Researcher: The target is a ferrous iron transporter FeoA-like domain-containing protein from Desulfobacterales.

Target sequence: MNTKALTQLASGTNSRIVRIRGGHHFLSRVTSIGFTIGTPVLVLQNYRRLPLLVYLRDTQVAIDRREAEKIYVDET

Starting minibinder: MSDAEFLLALLRRVRPVAAQRGLPSRVIISREMLRRFASERWLRRRARFYRDGDRLVFEIDGQRVTVIVSRLSRRRR

This is the structural model for those sequences.
């Protein structure tokens, strides 16, 4: 098992959220859109400086790279 | 590339990705992301959109992309 920040995954990588770091407002916001412990996440696009485009809970989510750096995953 | 150009580039990727997986052309973005991009006048000139409740519907390259803006839990007092 190799825990990484979401920003470290290449496009096309399947993963699962294992840890989220941040203040209460950040945690509340990302949890409300589905970033919770145990949620599978597929990285759809990780390109240069663009926000990450990921797939979770049957939807596409764009997440800022600074936010994604606080979401830790294991590759699956 | 400006923040608005990054958003437009990202929105252009939503439709082809959605089509490949059989999903709606729909994406959730954070309020912080939208706020950084919303003041760009060129975005309003380059993209047509309208508000539908919590959603913005963008017409990009002749296709619709629905943008849902995630809310922080805002406390009403």
């Amino acid at each position: 098992m190799n825990t990484k920040a979401l920003t470290q995954l290449a496009s096309g990588t399947n993963s699962r959220i294992v840890r989220i770091r941040g203040g209460h407002h950040f945690l509340s916001r990302v949890t409300s859109i589905g970033f919770t412990i145990g949620t599978p996440v597929l990285v759809l696009q990780n390109y240069r400086r663009l926000p990450l485009l990921v797939y979770l809970r049957d939807t596409q989510v764009a997440i800022d790279r600074r936010e994604a750096e606080k979401i830790y995953v294991d590759e699956t | 590339m400006s923040d608005a150009e990054f958003l437009l580039a990202l929105l252009r990727r939503v439709r082809p990705v959605a089509a490949q997986r059989g999903l709606p052309s729909r994406v959730i973005i954070s309020r912080e992301m939208l706020r950084r991009f919303a003041s760009e006048r060129w975005l309003r000139r380059r993209a047509r959109f309208y508000r539908d409740g919590d959603r913005l519907v963008f017409e990009i390259d002749g296709q619709r992309v629905t943008v849902i803006v995630s809310r922080l839990s805002r406390r009403r007092r």

All structures and binding outcomes here are predictions, with no measured affinities behind them.

The first step is Ala18Gly + Leu23Ser in the binder. Ala18, in helix 1, grazes target Gln60, and loop residue Leu23 rests on target Tyr55.

Modeller: Predicted binding is greatly reduced, and no reliable placement emerges. Glycine may loosen the helix and serine gives up a nonpolar contact, but their effects can't be separated.

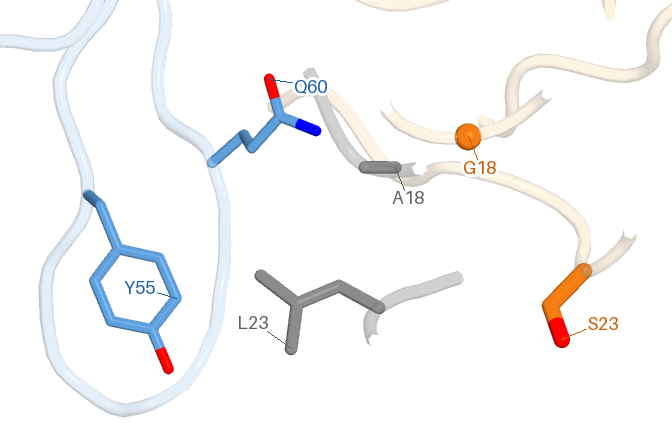
Ala18Gly + Leu23Ser near target Tyr55 and Gln60, with old side chains gray, new ones orange and target residues blue. Dashes in these pictures mark polar contacts in a single prediction; the discussion ignores those that don't recur across predictions.

Researcher: What about Ser70Phe? This loop serine lies against target Ile33.

Modeller: Predicted binding is essentially unchanged. The ring reaches target Arg29 as well as Ile33, so it seems to fit, but it isn't kept.

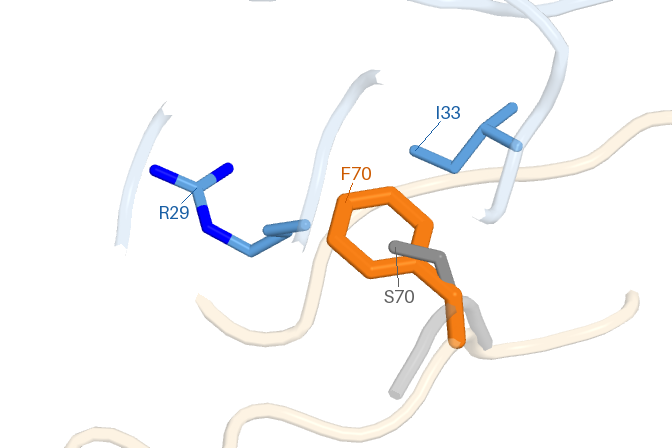
Ser70Phe with target Arg29 and Ile33.

Researcher: Next is Val14Tyr + Arg36Leu. Val14, in helix 1, has a backbone hydrogen bond to target Gln60; Arg36, in helix 2, forms a salt bridge with target Asp64.

Modeller: The pair is predicted to destabilize the complex severely, leaving the binder's position uncertain. Tyrosine may crowd the helix against the target, and leucine cannot make the salt bridge.

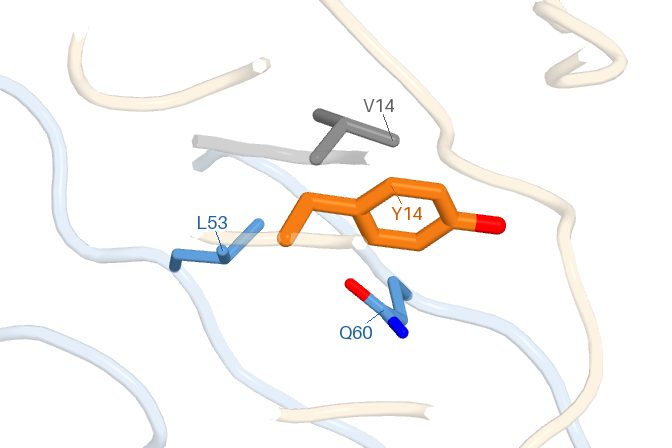
Val14Tyr with target Leu53 and Gln60.

Researcher: And Val14Leu + Ser70Met, at those same contacts with target Gln60 and Ile33?

Modeller: That is far inferior by the score, with no dependable binding mode. Since position 70 tolerates phenylalanine, I suspect the larger residue at 14, though methionine isn't cleared.

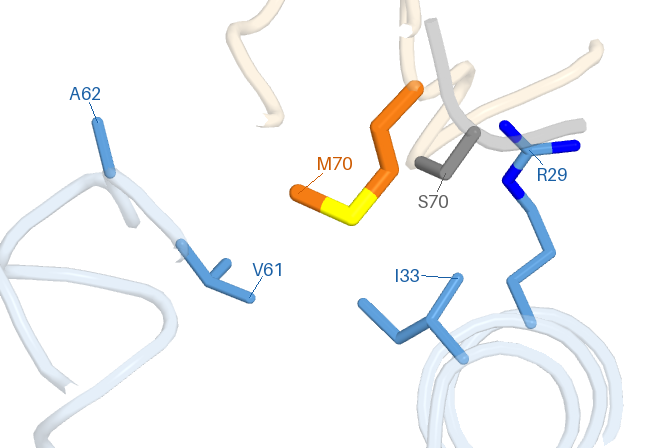
Ser70Met with target Arg29, Ile33, Val61 and Ala62.

Researcher: Consider Val27Trp + Ser30His. Val27, in strand 1, lies along target Gln60, Val61 and Ala62; loop residue Ser30 has no lasting target contact.

Modeller: These are predicted to be very harmful, and the binder finds no convincing position. Tryptophan could be too bulky where the two proteins' strands pair, but histidine may contribute.

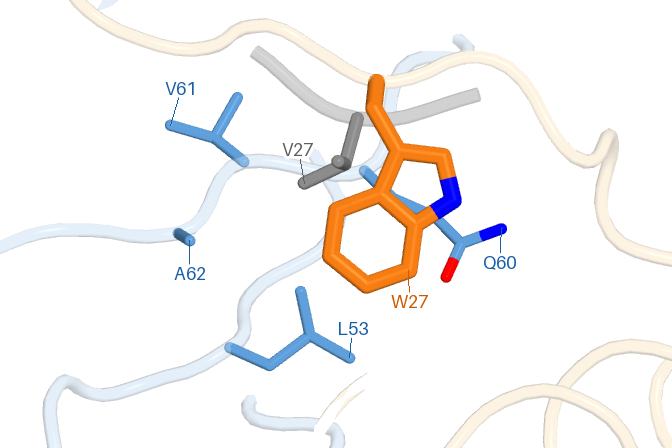
Val27Trp with target Leu53, Gln60, Val61 and Ala62.

Researcher: How does Phe6Glu fare? Phe6, in helix 1, touches target Arg49 and Leu50.

Modeller: It is predicted to be harmless, and isn't adopted. Glutamate touches both residues too, suggesting that this site doesn't require a ring.

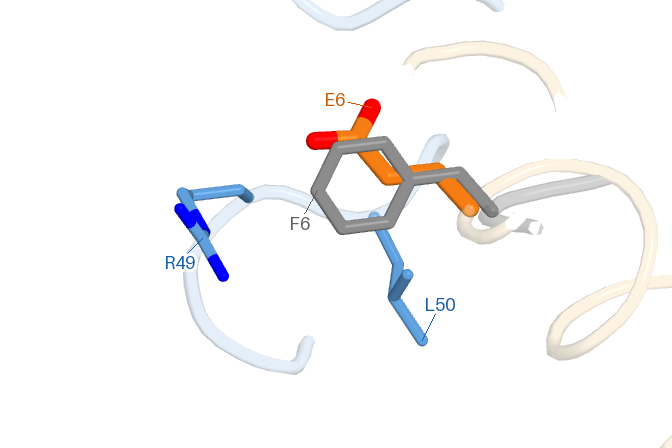
Phe6Glu with target Arg49 and Leu50.

Researcher: Now Ile28Phe + Arg36Glu. Ile28, in strand 1, contacts target Ile33 and Val61 and makes backbone hydrogen bonds with target Gln60 and Ala62. Arg36 pairs with target Asp64.

Modeller: Predicted binding is reduced. Phe28 retains those contacts and adds target Thr59, while Glu36 loses touch with the target. Replacing a salt bridge with a like charge is a plausible cause, although the ring may also fit less well.

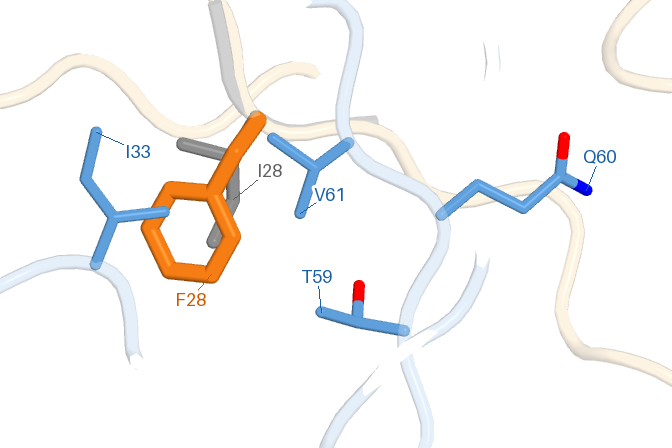
Ile28Phe with target Ile33, Thr59, Gln60 and Val61.

Researcher: What of Leu23Thr + Glu32Arg? Leu23 sits on target Tyr55. Glu32, in helix 2, has a salt bridge to target Arg66 but lies near the similarly charged target Asp64.

Modeller: Together they are predicted to stabilize the complex, and this becomes the working design. Thr23 meets target Asp58, Arg32 just brushes target Asp64, and binder Arg13 gains a hydrogen bond to the backbone of target Leu44. Relief of charge repulsion may outweigh the lost salt bridge, but neither mutation is tested alone.

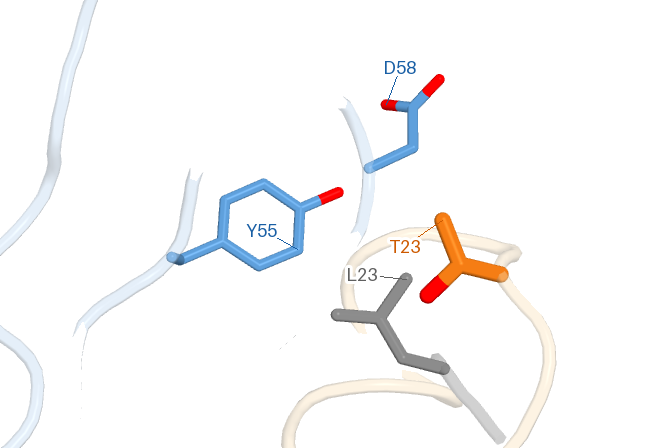
Leu23Thr with target Tyr55 and Asp58.

Researcher: Then comes Met1Gln + Leu10His. Terminal Met1 touches target Leu50; Leu10, in helix 1, now only skims target Leu53 and Ala62.

Modeller: The variant is much inferior by the score and has no trustworthy placement. Both mutations put polar groups against nonpolar target residues, which could be costly.

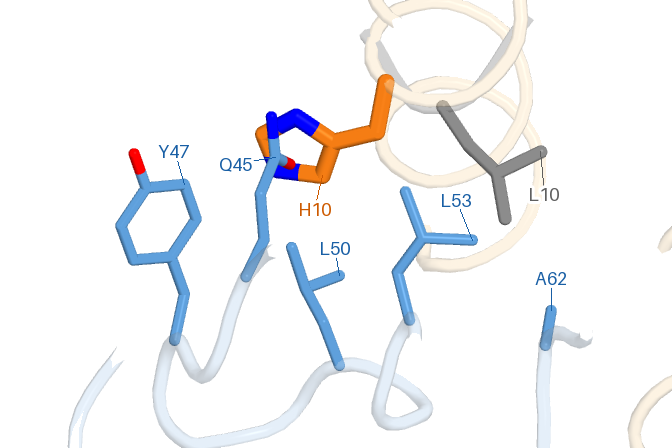
Leu10His with target Gln45, Tyr47, Leu50, Leu53 and Ala62.

Researcher: What does Phe6Glu do in this background, where Phe6 contacts target Leu50 and Pro51?

Modeller: Again predicted binding is about unchanged, so Phe6 stays. Glutamate holds only the Leu50 contact, and binder Arg13 loses its bond to target Leu44. Neither loss appears decisive.

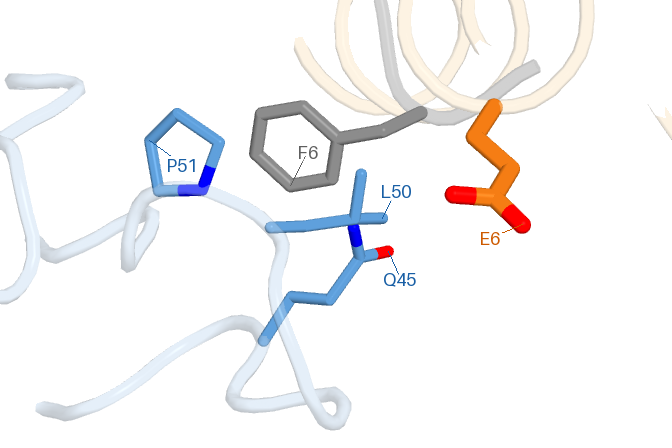
Phe6Glu with target Gln45, Leu50 and Pro51.

Researcher: Take Ala9Val + Val14Leu, both in helix 1. Ala9 grazes target Gln45, while Val14 nestles against target Gln60 and bonds to it through the backbone.

Modeller: A strong destabilization of the complex is predicted, with no settled binding mode. All three variants enlarging Val14 fare this way, suggesting tight space, though each carries a second mutation.

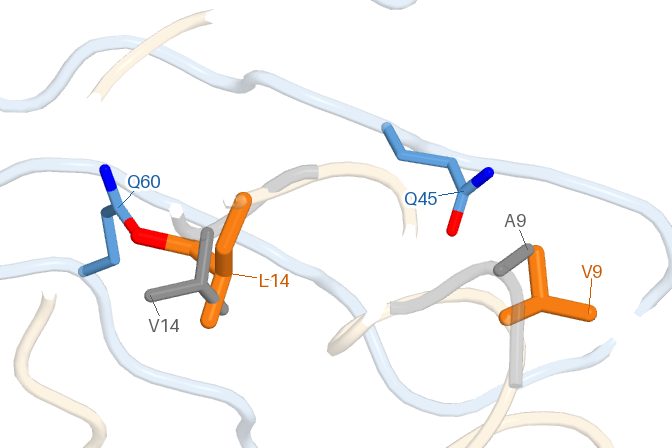
Ala9Val + Val14Leu with target Gln45 and Gln60.

Researcher: And Met33Phe? Met33, in helix 2, covers target Pro51 and Ala62.

Modeller: Predicted binding is improved, and Phe33 joins the working design. It covers the same residues; elsewhere binder Asp3 reaches target Leu50, and binder Ser30 hydrogen-bonds to target Asp64. A rigid ring probably fills this nonpolar patch better than flexible methionine.

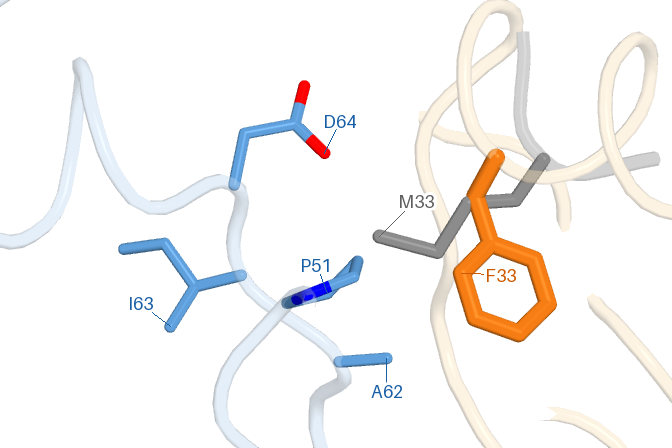
Met33Phe with target Pro51, Ala62, Ile63 and Asp64.

Researcher: Next, Leu10Thr + Thr23Tyr. Leu10 rests on target Leu53 and Ala62, and Thr23 on target Asp58.

Modeller: This combination is predicted to be very harmful. Tyr23 reaches target Leu44 and Tyr55, but Thr10 makes only glancing contacts. As with histidine there, losing leucine's hydrophobic packing may be the problem, though tyrosine could share the blame.

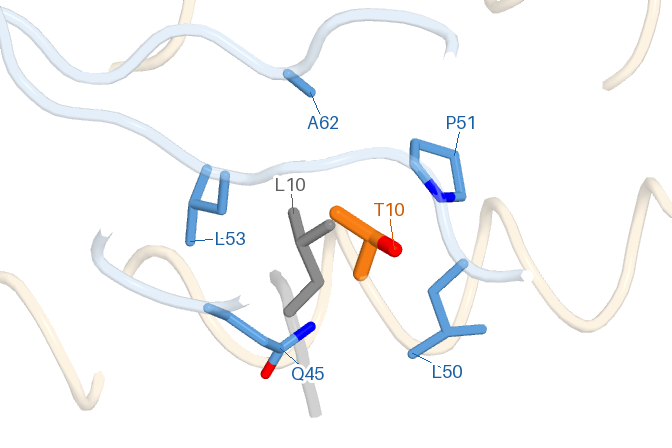
Leu10Thr with target Gln45, Leu50, Pro51, Leu53 and Ala62.

Researcher: What about Ser70Phe + Leu72Phe in the C-terminal loop? Ser70 lightly touches target Arg29 and Ile33; Leu72 lies on target Arg29 and Ser32.

Modeller: It is superior by the score, and both enter the working design. Phe70 settles on target Arg29 and Ile33, while Phe72 shifts onto target Ile33, Val61, Ile63 and Glu67. Binder Arg71 adds a backbone hydrogen bond to target Arg29. Ser70Phe alone was neutral earlier, so Phe72 burying nonpolar surface may be the main gain, or the rings may cooperate.

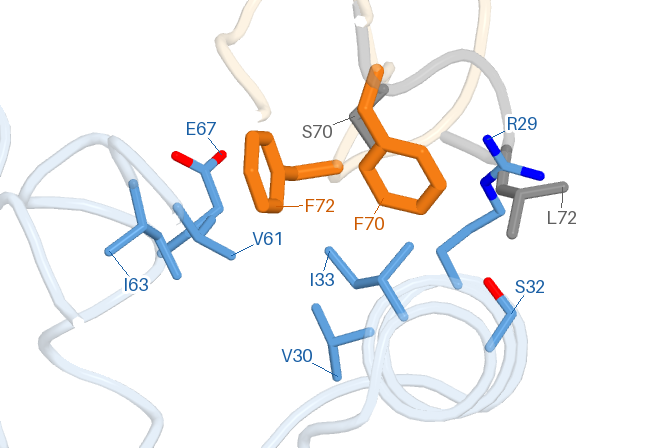
Ser70Phe + Leu72Phe with target Arg29, Val30, Ser32, Ile33, Val61, Ile63 and Glu67.

Researcher: How about Arg21Ile + Phe72Met? Arg21, in helix 1, leans on target Tyr55, and Phe72 occupies the site just described.

Modeller: Predicted binding is sharply reduced. Ile21 still meets target Tyr55, but Met72 touches only target Arg29. Leaving the hydrophobic site is the likelier cause, though Arg21Ile isn't excluded.

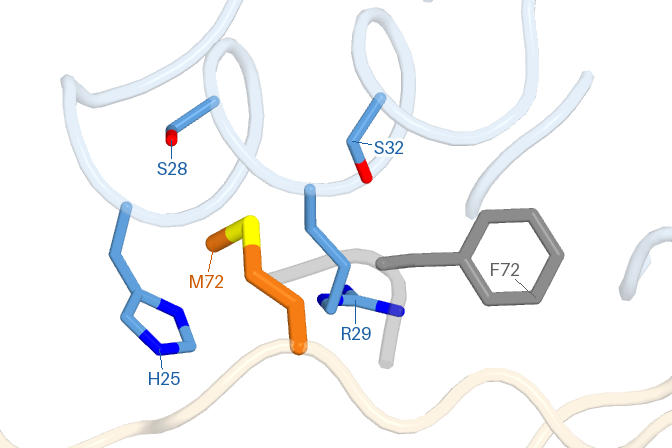
Phe72Met with target His25, Ser28, Arg29 and Ser32.

Researcher: And Arg75Pro? This tail arginine has no persistent target contact.

Modeller: It is predicted to destabilize the complex greatly. Proline makes no steady contact either, and small shifts elsewhere don't explain such a drop. It might restrict the backbone near Phe72, but that is speculation.

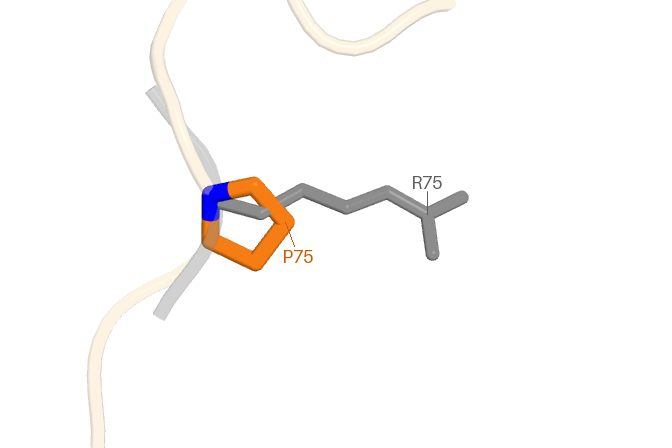
Arg75Pro, with no target residue close enough to be drawn.

Researcher: Which design comes out best?

Modeller: The one carrying Leu23Thr + Glu32Arg + Met33Phe + Ser70Phe + Leu72Phe. It is far superior to the start by the score, with a confidently predicted interface.

Final sequence: MSDAEFLLALLRRVRPVAAQRGTPSRVIISRRFLRRFASERWLRRRARFYRDGDRLVFEIDGQRVTVIVFRFSRRRR

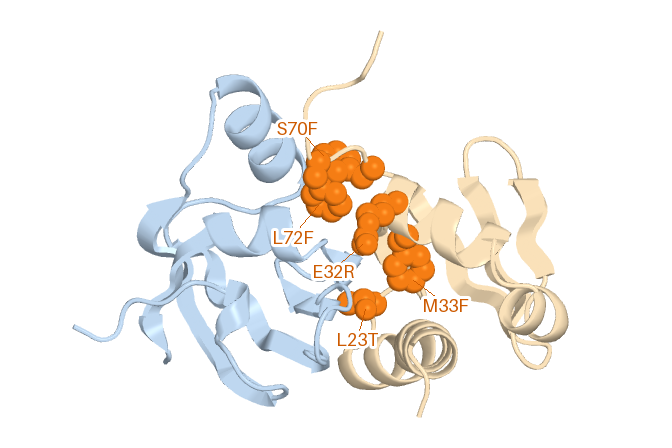
The final complex, with the target pale blue, the binder pale orange and side chains that differ from the start as orange spheres.

Researcher: So what does this target want from a binder?

Modeller: The predictions favor a strand paired with target Gln60 and Ala62 through the backbone of binder Ile28, with compact, branched side chains at 27 and 28. Alongside, helix 1 seems to need hydrophobic Leu10 over target Leu53 and Ala62, and small Val14 against target Gln60. Binder position 6 is forgiving, accepting a ring or an acid.

They also favor phenylalanine at binder 33, over target Pro51 and Ala62, and at 70 and 72, around target Ile33, with Phe72 reaching target Val61 and Ile63. Near target Asp64, the preferred design has Ser30 for a hydrogen bond and arginines at 32 and 36.

They disfavor proline at binder 75 and, judging only from paired mutations, extra bulk at 14 or 27, polar residues at 10, acids near target Asp64 and methionine at 72.